Researcher: The target is a four helix bundle protein.

Target sequence: MSNVYTRNRKKTPFDVLANAEKLQDLVTLYVMNERYVPKKWRFMIGQDLIKKIDELNDNIIAANSIYAMSEQDLASRKAYAQKAIANGYQLQRKLSRLIRCVPSATAASLEEITSLLSQEIDDLKGWKKNDKIRAR

Starting binder: DDPEELGHQNNLLELVGHIQRDLRAARRAGSSEETIQEIRSAQERMAGFIDHPEIKAKAEAIMAQ

Here is the predicted structure of the unmutated complex.
């Protein structure tokens, strides 16, 4: 028997932005936690992770800032969304490298980050695919 | 198949493999059943993002070990 929430909630630009900010916080806090990422690794690997999540956030903000009234505007929004997706792929690879190289950085301790990142990539693909010119 | 999407799917497979190694380590260490189930749940969530049929099959094979 369904409840009052039988309809699956459609992901909105606010959901995508909020999740990207949460992911940014989680990555930053993880990198700054010396139990998982000792200080010597922060400047070689940790900064790169933070830079990549910052770029992901910046590209999402850029896409959302364009009100798509024309095909050109829509193409620009989709280009930024695609850059954010690429940032997500790159961040995945960098997280696997962290796990391989830093003994204290385990997949289990990064699970929340890798799951949220995987969900965000899927949501960005959906956002890009379904993006449309706005009716006035 | 899109090479970037294939790369993404293989990244997900690698993460499933990393979680499997953590699971084995936790079992060897005598971790609680609650801890083991948390790791299993995390692995199932990660595998759930894999859409490519052949890569999904590889993930399932890893998880069955």
């Amino acid at each position: 028997m369904s409840n009052v929430y039988t309809r699956n909630r459609k992901k909105t630009p606010f959901d995508v932005l909020a999740n990207a900010e949460k992911l940014q916080d989680l990555v930053t806090l993880y990198v700054m936690n010396e139990r998982y990422v000792p200080k010597k690794w922060r400047f070689m690997i940790g900064q790169d992770l933070i830079k990549k999540i910052d770029e992901l956030n910046d590209n999402i903000i850029a896409a959302n800032s364009i009100y798509a009234m024309s095909e050109q505007d829509l193409a620009s929004r989709k280009a930024y969304a695609q850059k954010a997706i690429a940032n997500g792929y790159q961040l995945q690879r960098k997280l696997s490298r962290l796990i391989r190289c830093v003994p204290s950085a385990t997949a289990a301790s990064l699970e929340e980050i890798t799951s949220l990142l995987s969900q965000e990539i899927d949501d960005l693909k959906g956002w890009k695919k379904n993006d449309k010119i706005r009716a006035r | 198949d899109d090479p970037e999407e294939l790369g993404h799917q293989n990244n997900l497979l690698e993460l499933v493999g990393h979680i499997q190694r953590d699971l084995r380590a936790a079992r060897r260490a005598g971790s609680s059943e609650e801890t083991i189930q948390e790791i299993r749940s995390a692995q199932e969530r990660m595998a759930g993002f894999i859409d490519h049929p052949e890569i999904k099959a590889k993930a399932e094979a890893i998880m069955a070990q």

Modeller: All structures and outcomes here are computed predictions, untested by experiment.

Researcher: The first candidate changes the binder with p.Glu4Ala and p.His8Tyr. What happens?

Modeller: Both original residues touch target Tyr89; His8 also meets target Ile121 and hydrogen-bonds to Gln92. The pair is predicted to be beneficial and gives the working design. Ala4 still touches target Tyr89, while Tyr8 lies against all three and hydrogen-bonds to target Ser118. Its larger ring may fill the site better, though neither change is isolated.

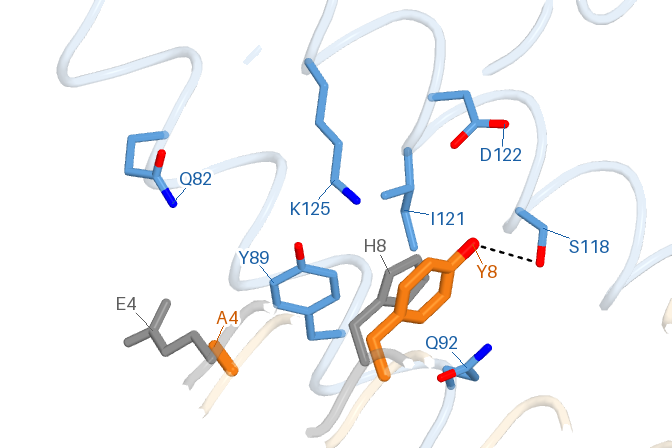
Changes p.His8Tyr and p.Glu4Ala near target Tyr89, Gln92 and Ser118, with old side chains gray, new ones orange and target residues blue. These views use one predicted model apiece and draw its polar contacts as dashes; the text counts only contacts that most of the models share.

Researcher: What about p.Ile19Tyr with p.Glu38Lys?

Modeller: Ile19 touches target Ala107; Glu38 has no lasting contact. These changes are predicted to stabilize the complex and are kept. Tyr19 also reaches target Glu111, plausibly covering more surface, while Lys38 stays unengaged. Binder Tyr8 now bonds to target Asp122 and the Ser118 backbone.

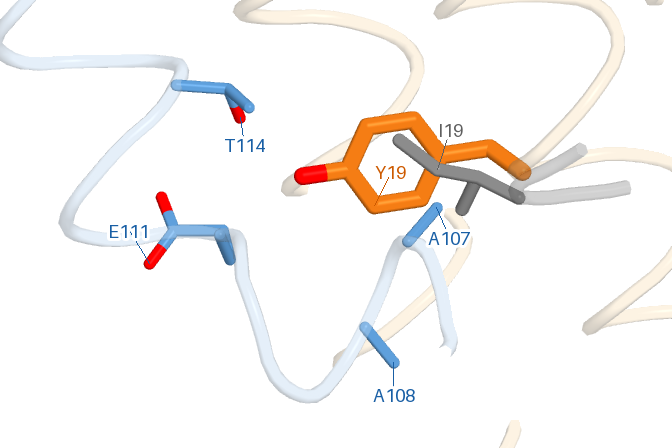
Change p.Ile19Tyr beside target Ala107 and Glu111.

Researcher: And p.Leu12Asn with p.Leu15Gln?

Modeller: In the binder's first helix, Leu12 grazes target Gln92 and Ser118, and Leu15 rests on target Thr114. The prediction is strongly deleterious, with no reliable binding arrangement. Polar amides probably substitute poorly for leucines sheltered from water.

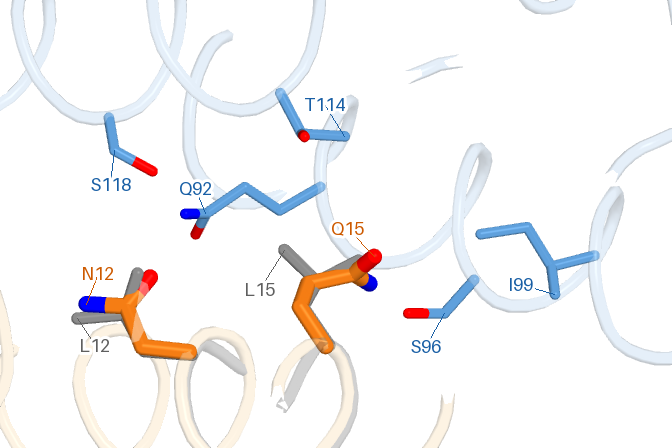
Changes p.Leu15Gln and p.Leu12Asn overlaid on the earlier pose, near target Gln92 and Thr114.

Researcher: How do p.Ala42Gly and p.Met46Leu fare?

Modeller: In the second helix, Ala42 touches target Glu111 and Met46 touches target Thr114. The pair is predicted to be neutral and is not kept. Gly42 nearly loses contact, but Leu46 still meets Thr114, suggesting another hydrophobic side chain can serve.

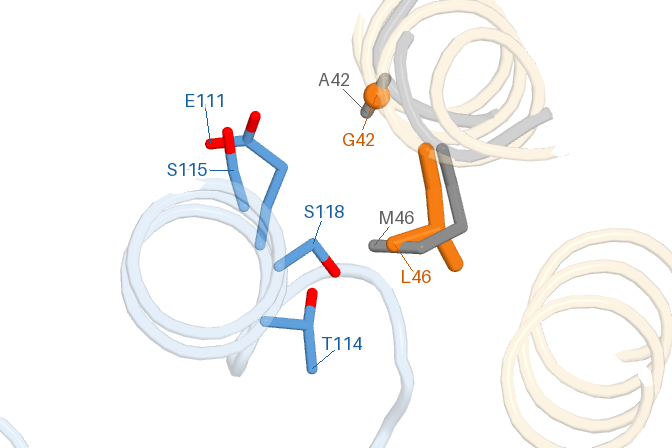
Changes p.Met46Leu and p.Ala42Gly facing target Glu111 and Thr114.

Researcher: What about p.Ala42Ser and p.Met46His, at those same contacts?

Modeller: They are predicted to destabilize the complex. Ser42 retains target Glu111, and His46 hydrogen-bonds to target Thr114 and touches Ser115, but binder Tyr19 loses Glu111. The new bond may not repay the cost of burying polar groups.

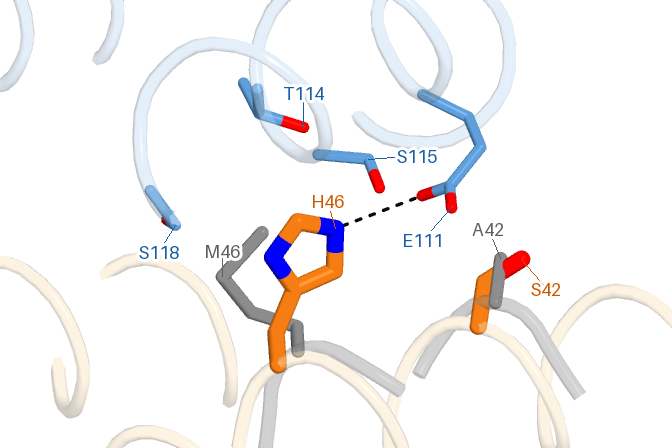
Changes p.Met46His and p.Ala42Ser near target Glu111, Thr114 and Ser115.

Researcher: And p.Tyr19Leu with p.Met46Arg?

Modeller: Tyr19 covers target Ala107 and Glu111; Met46 meets target Thr114. Marked destabilization is predicted, leaving the binder's placement uncertain. A charge in methionine's packing site is a plausible cause.

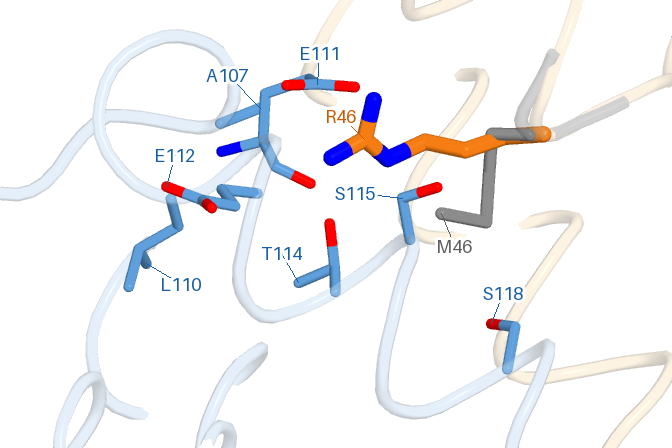
Change p.Met46Arg overlaid on the earlier pose, near target Glu111 and Thr114.

Researcher: What follows from p.Tyr8Leu and p.Phe49Ser?

Modeller: Tyr8 contacts target Tyr89, Gln92 and Ile121 alongside its hydrogen bonds; Phe49 lies against target Arg7, Ser118 and Gln119. This is predicted to be strongly deleterious. Leu8 keeps only Tyr89 and Ile121, and Ser49 merely brushes Arg7. Losing both rings probably removes too much packing.

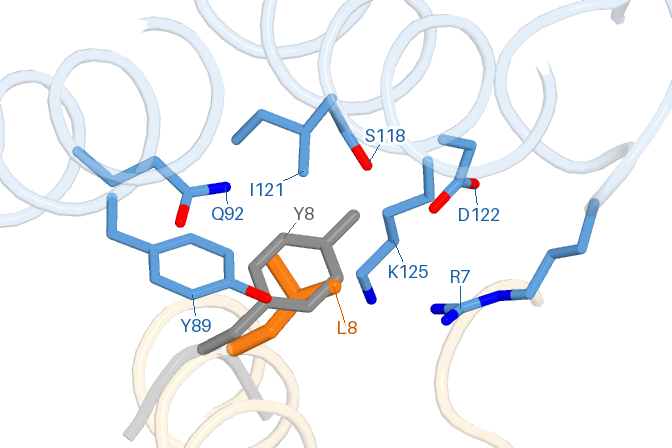
Change p.Tyr8Leu among target Tyr89, Gln92 and Ile121.

Researcher: And p.Glu5Val with p.Ala42Gly?

Modeller: Glu5 forms a salt bridge with target Lys125; Ala42 touches target Glu111. The pair is predicted to be beneficial and joins the working design. Val5 and Gly42 only graze target Tyr89 and Glu111, respectively. Binder Ala4 regains Tyr89, while binder Tyr8 and Asn11 shift their hydrogen bonds to the target's Ser118 side chain and Gln92 backbone. The first helix may settle better, but the contacts offer no clear explanation.

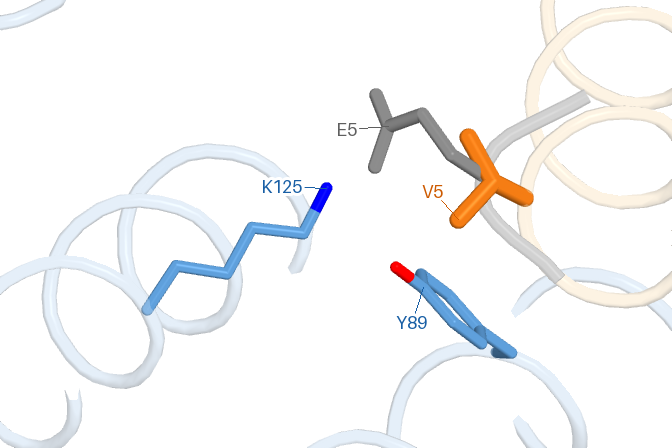
Change p.Glu5Val near target Tyr89 and Lys125.

Researcher: What about p.Gly7Gln and p.Asp51Tyr?

Modeller: Gly7 skims target Arg93, and Asp51, in a loop, pairs with target Arg7. The prediction is strongly deleterious. Gln7 reaches target Tyr89, but Tyr51 finds no steady partner, and binder Tyr8 and Asn11 lose hydrogen bonds. Those losses, including the salt bridge, likely outweigh the added packing.

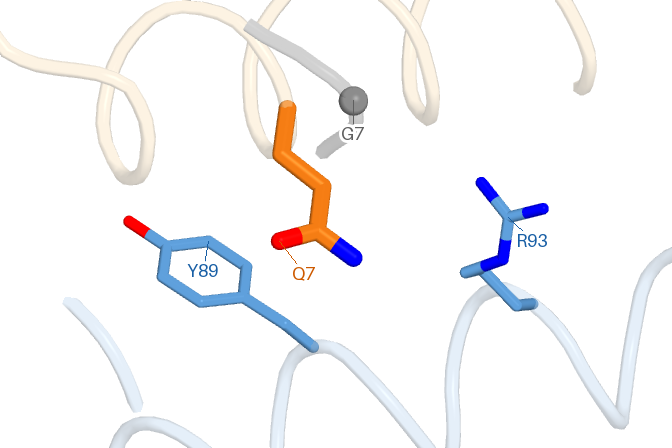
Change p.Gly7Gln beside target Tyr89 and Arg93.

Researcher: How about p.Tyr8Phe with p.Glu14Tyr?

Modeller: Tyr8 bonds to target Ser118; Glu14 forms a salt bridge with target Arg100. The changes are predicted to destabilize the complex greatly. Phe8 preserves the ring contacts but lacks the bonding hydroxyl, and Tyr14 holds no contact. Either lost polar interaction could matter.

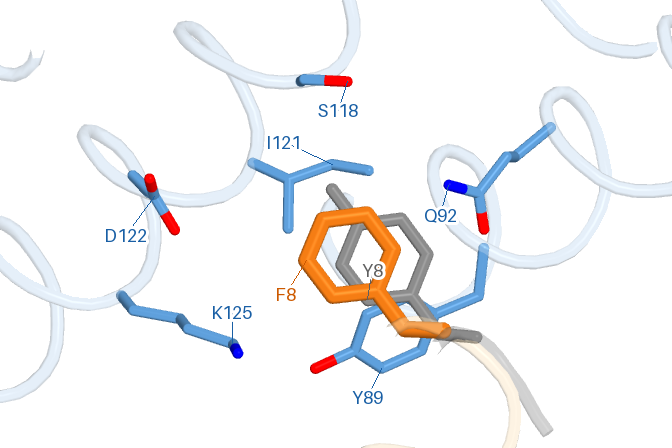
Change p.Tyr8Phe near target Tyr89, Ser118 and Ile121.

Researcher: And p.Tyr19Lys with p.Phe49Arg?

Modeller: Tyr19 covers target Ala107 and Glu111; Phe49 covers target Ser118 and Gln119, with a backbone hydrogen bond to Arg7. The pair is predicted to be highly deleterious, with no dependable docking. Flexible cations may replace flat rings poorly, especially near positive Arg7.

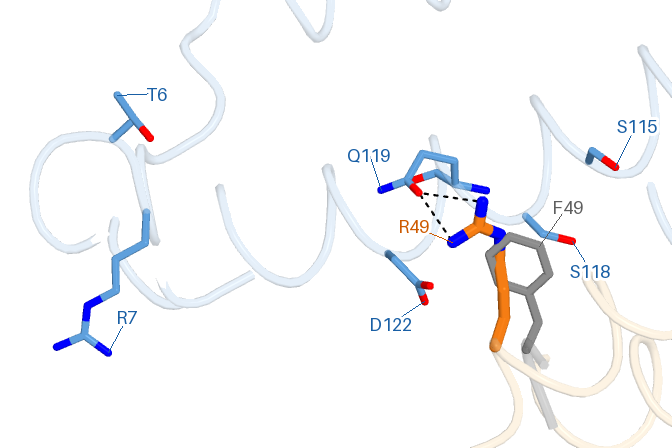
Change p.Phe49Arg near target Arg7, Ser118 and Gln119.

Researcher: What of p.Tyr19Leu with p.Asp51Trp?

Modeller: These replace the ring on target Ala107 and Glu111 and the charge partner of target Arg7. Severe destabilization is predicted, and no trustworthy pose emerges. Losing the salt bridge is a reasonable suspect, as with Tyr51.

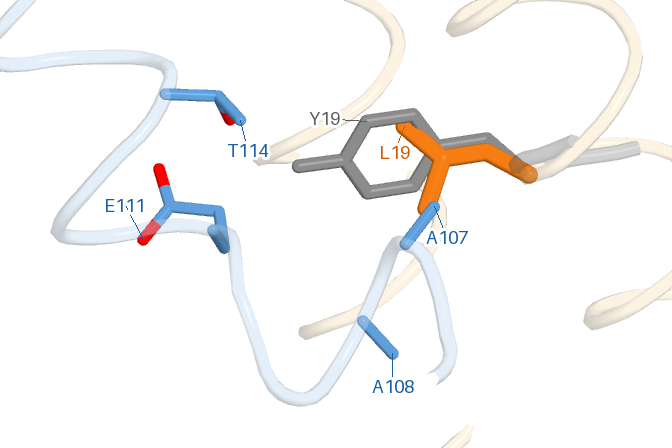
Change p.Tyr19Leu overlaid on the earlier pose, beside target Ala107 and Glu111.

Researcher: And p.Asp22Leu with p.Phe49Gln?

Modeller: Asp22 hydrogen-bonds to the target backbone at Ala107 and Ala108; Phe49 rests on target Ser118 and Gln119. The prediction is strongly deleterious, with placement unresolved. Leucine's side chain cannot accept those bonds and glutamine lacks the ring, so both may contribute.

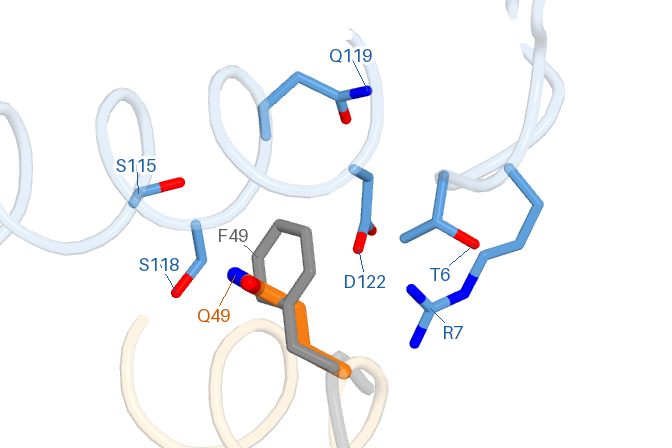
Change p.Phe49Gln overlaid on the earlier pose, near target Arg7, Ser118 and Gln119.

Researcher: How do p.Tyr8Arg and p.Ile50Met fare?

Modeller: Tyr8 contacts target Tyr89, Gln92, Ser118 and Ile121; loop residue Ile50 brushes target Arg7. They are predicted to destabilize the complex substantially. Arg8 bonds to the target's Ser118 backbone and pairs with Asp122, but loses Gln92 and approaches positive Lys125. Met50 disengages. Repulsion, plus lost hydrogen bonds from binder Asn11, may outweigh the new salt bridge.

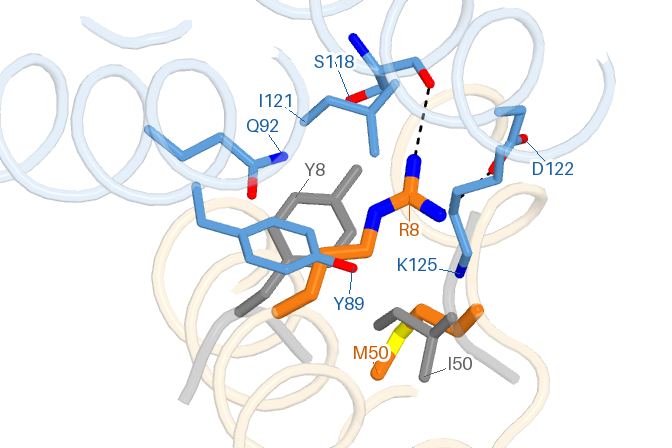
Changes p.Tyr8Arg and p.Ile50Met, with target Tyr89, Asp122 and Lys125.

Researcher: What about p.Asn11Thr with p.Tyr19Leu?

Modeller: Asn11 bonds to target Ser96 and the Gln92 backbone and touches Arg93; Tyr19 covers target Ala107 and Glu111. This candidate is predicted to be neutral and is not adopted. Thr11 rests against Gln92, and Leu19 against target Ala107 and Ala108. Binder Glu14 and His18 now bond to Ser96, perhaps compensating. Leucine's tolerance here points to its earlier partners, Arg46 and Trp51, as the likelier liabilities.

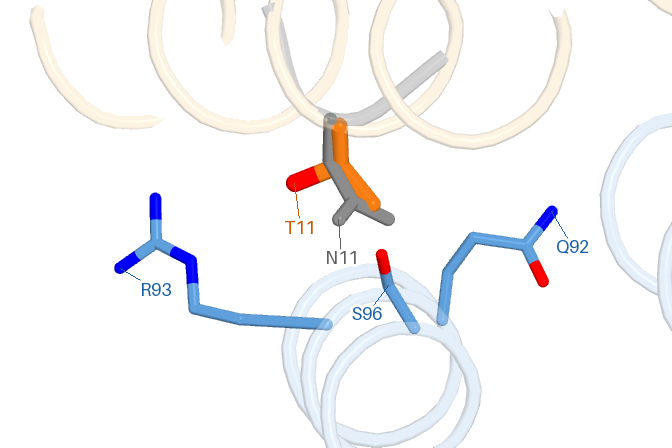
Change p.Asn11Thr beside target Gln92, Arg93 and Ser96.

Researcher: And p.Asp22His with p.Met46Phe?

Modeller: Asp22 holds the target backbone at Ala107 and Ala108; Met46 meets target Thr114. A large deleterious effect is predicted, without a credible bound arrangement. Histidine may disrupt the backbone bonds, and rigid phenylalanine may crowd its site.

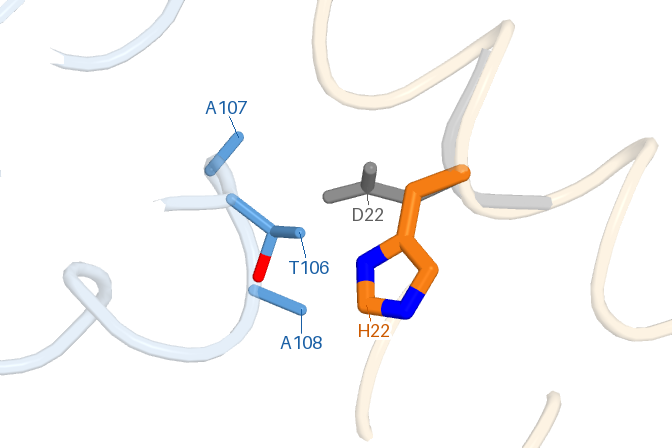
Change p.Asp22His overlaid on the earlier pose, near target Ala107 and Ala108.

Researcher: What happens with p.Tyr19Ile and p.Asp51Asn?

Modeller: Tyr19 touches target Ala107 and Glu111; Asp51 pairs with target Arg7. The complex is predicted to be greatly destabilized, its geometry uncertain. The starting binder docks with Ile19, so suspicion falls on the lost charge, although losing the ring may contribute.

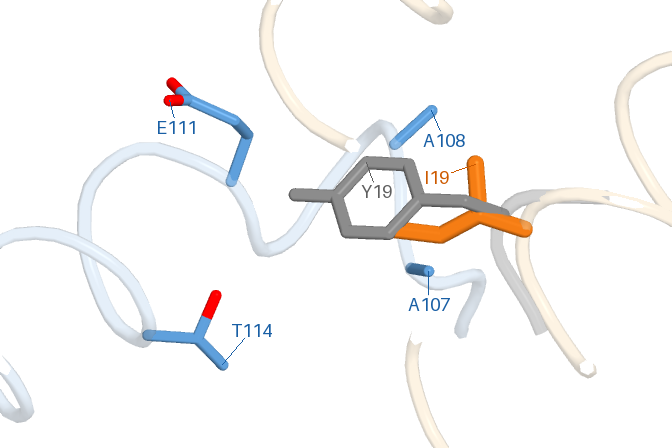
Change p.Tyr19Ile overlaid on the earlier pose, beside target Ala107 and Glu111.

Researcher: And p.Tyr19Phe with p.Arg21Lys?

Modeller: Tyr19 has those same contacts, and Arg21 grazes target Ile99. The prediction is neutral, so the working design stands. Phe19 covers target Ala107, Ala108 and Glu111, while Lys21 has no lasting contact. The tyrosine hydroxyl appears dispensable here.

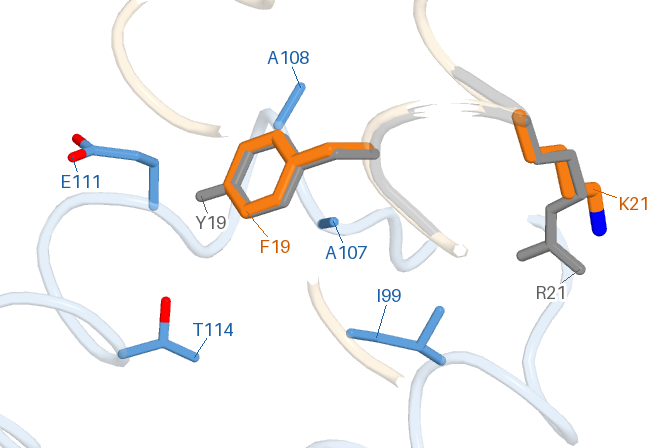
Changes p.Tyr19Phe and p.Arg21Lys near target Ile99, Ala107 and Glu111.

Researcher: How about p.Asp22Asn with p.Gly48Asn?

Modeller: Asp22 bonds to the backbone of target Ala107 and Ala108; Gly48 makes a backbone hydrogen bond with target Arg7. The pair is predicted to be strongly deleterious, with no reliable placement. Those alanines begin a helix, whose exposed backbone NH groups probably prefer a carboxylate to a neutral amide. A side chain at binder position 48 could also interfere.

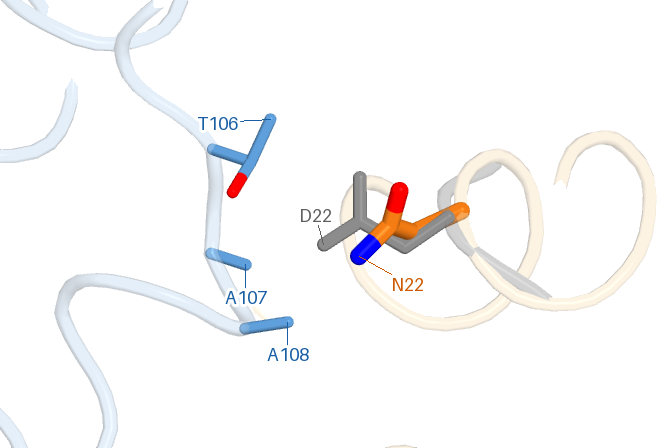
Change p.Asp22Asn overlaid on the earlier pose, near target Thr106, Ala107 and Ala108.

Researcher: Which design ranks best overall?

Modeller: The one carrying p.Glu4Ala, p.Glu5Val, p.His8Tyr, p.Ile19Tyr, p.Glu38Lys and p.Ala42Gly. Together they are predicted to be highly beneficial relative to the start, with a confidently modelled interface.

Final binder: DDPAVLGYQNNLLELVGHYQRDLRAARRAGSSEETIQKIRSGQERMAGFIDHPEIKAKAEAIMAQ

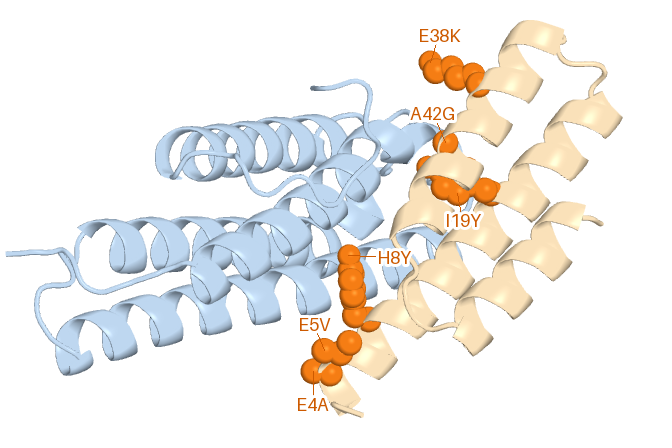
The final complex, with the target pale blue, the binder pale orange and side chains differing from the start as orange spheres.

Researcher: What does this target want from a binder?

Modeller: The changes come in pairs, so individual preferences are inferences. For packing, the predictions favor binder Tyr8 against target Tyr89, Gln92 and Ile121, bonding to Ser118; hydrophobic residues at binder positions 15 and 46 over target Thr114; and binder Phe49 on target Ser118 and Gln119. Binder position 19, beside target Ala107, suits tyrosine or phenylalanine, with leucine tolerated in one setting.

They also favor acidic binder residues around that packing: Glu14 for target Arg100, Asp51 for target Arg7, and Asp22 for the target backbone at Ala107 and Ala108. They disfavor removing those acids, stripping the rings from binder positions 8 and 49, or putting polar or charged side chains at 15 and 46.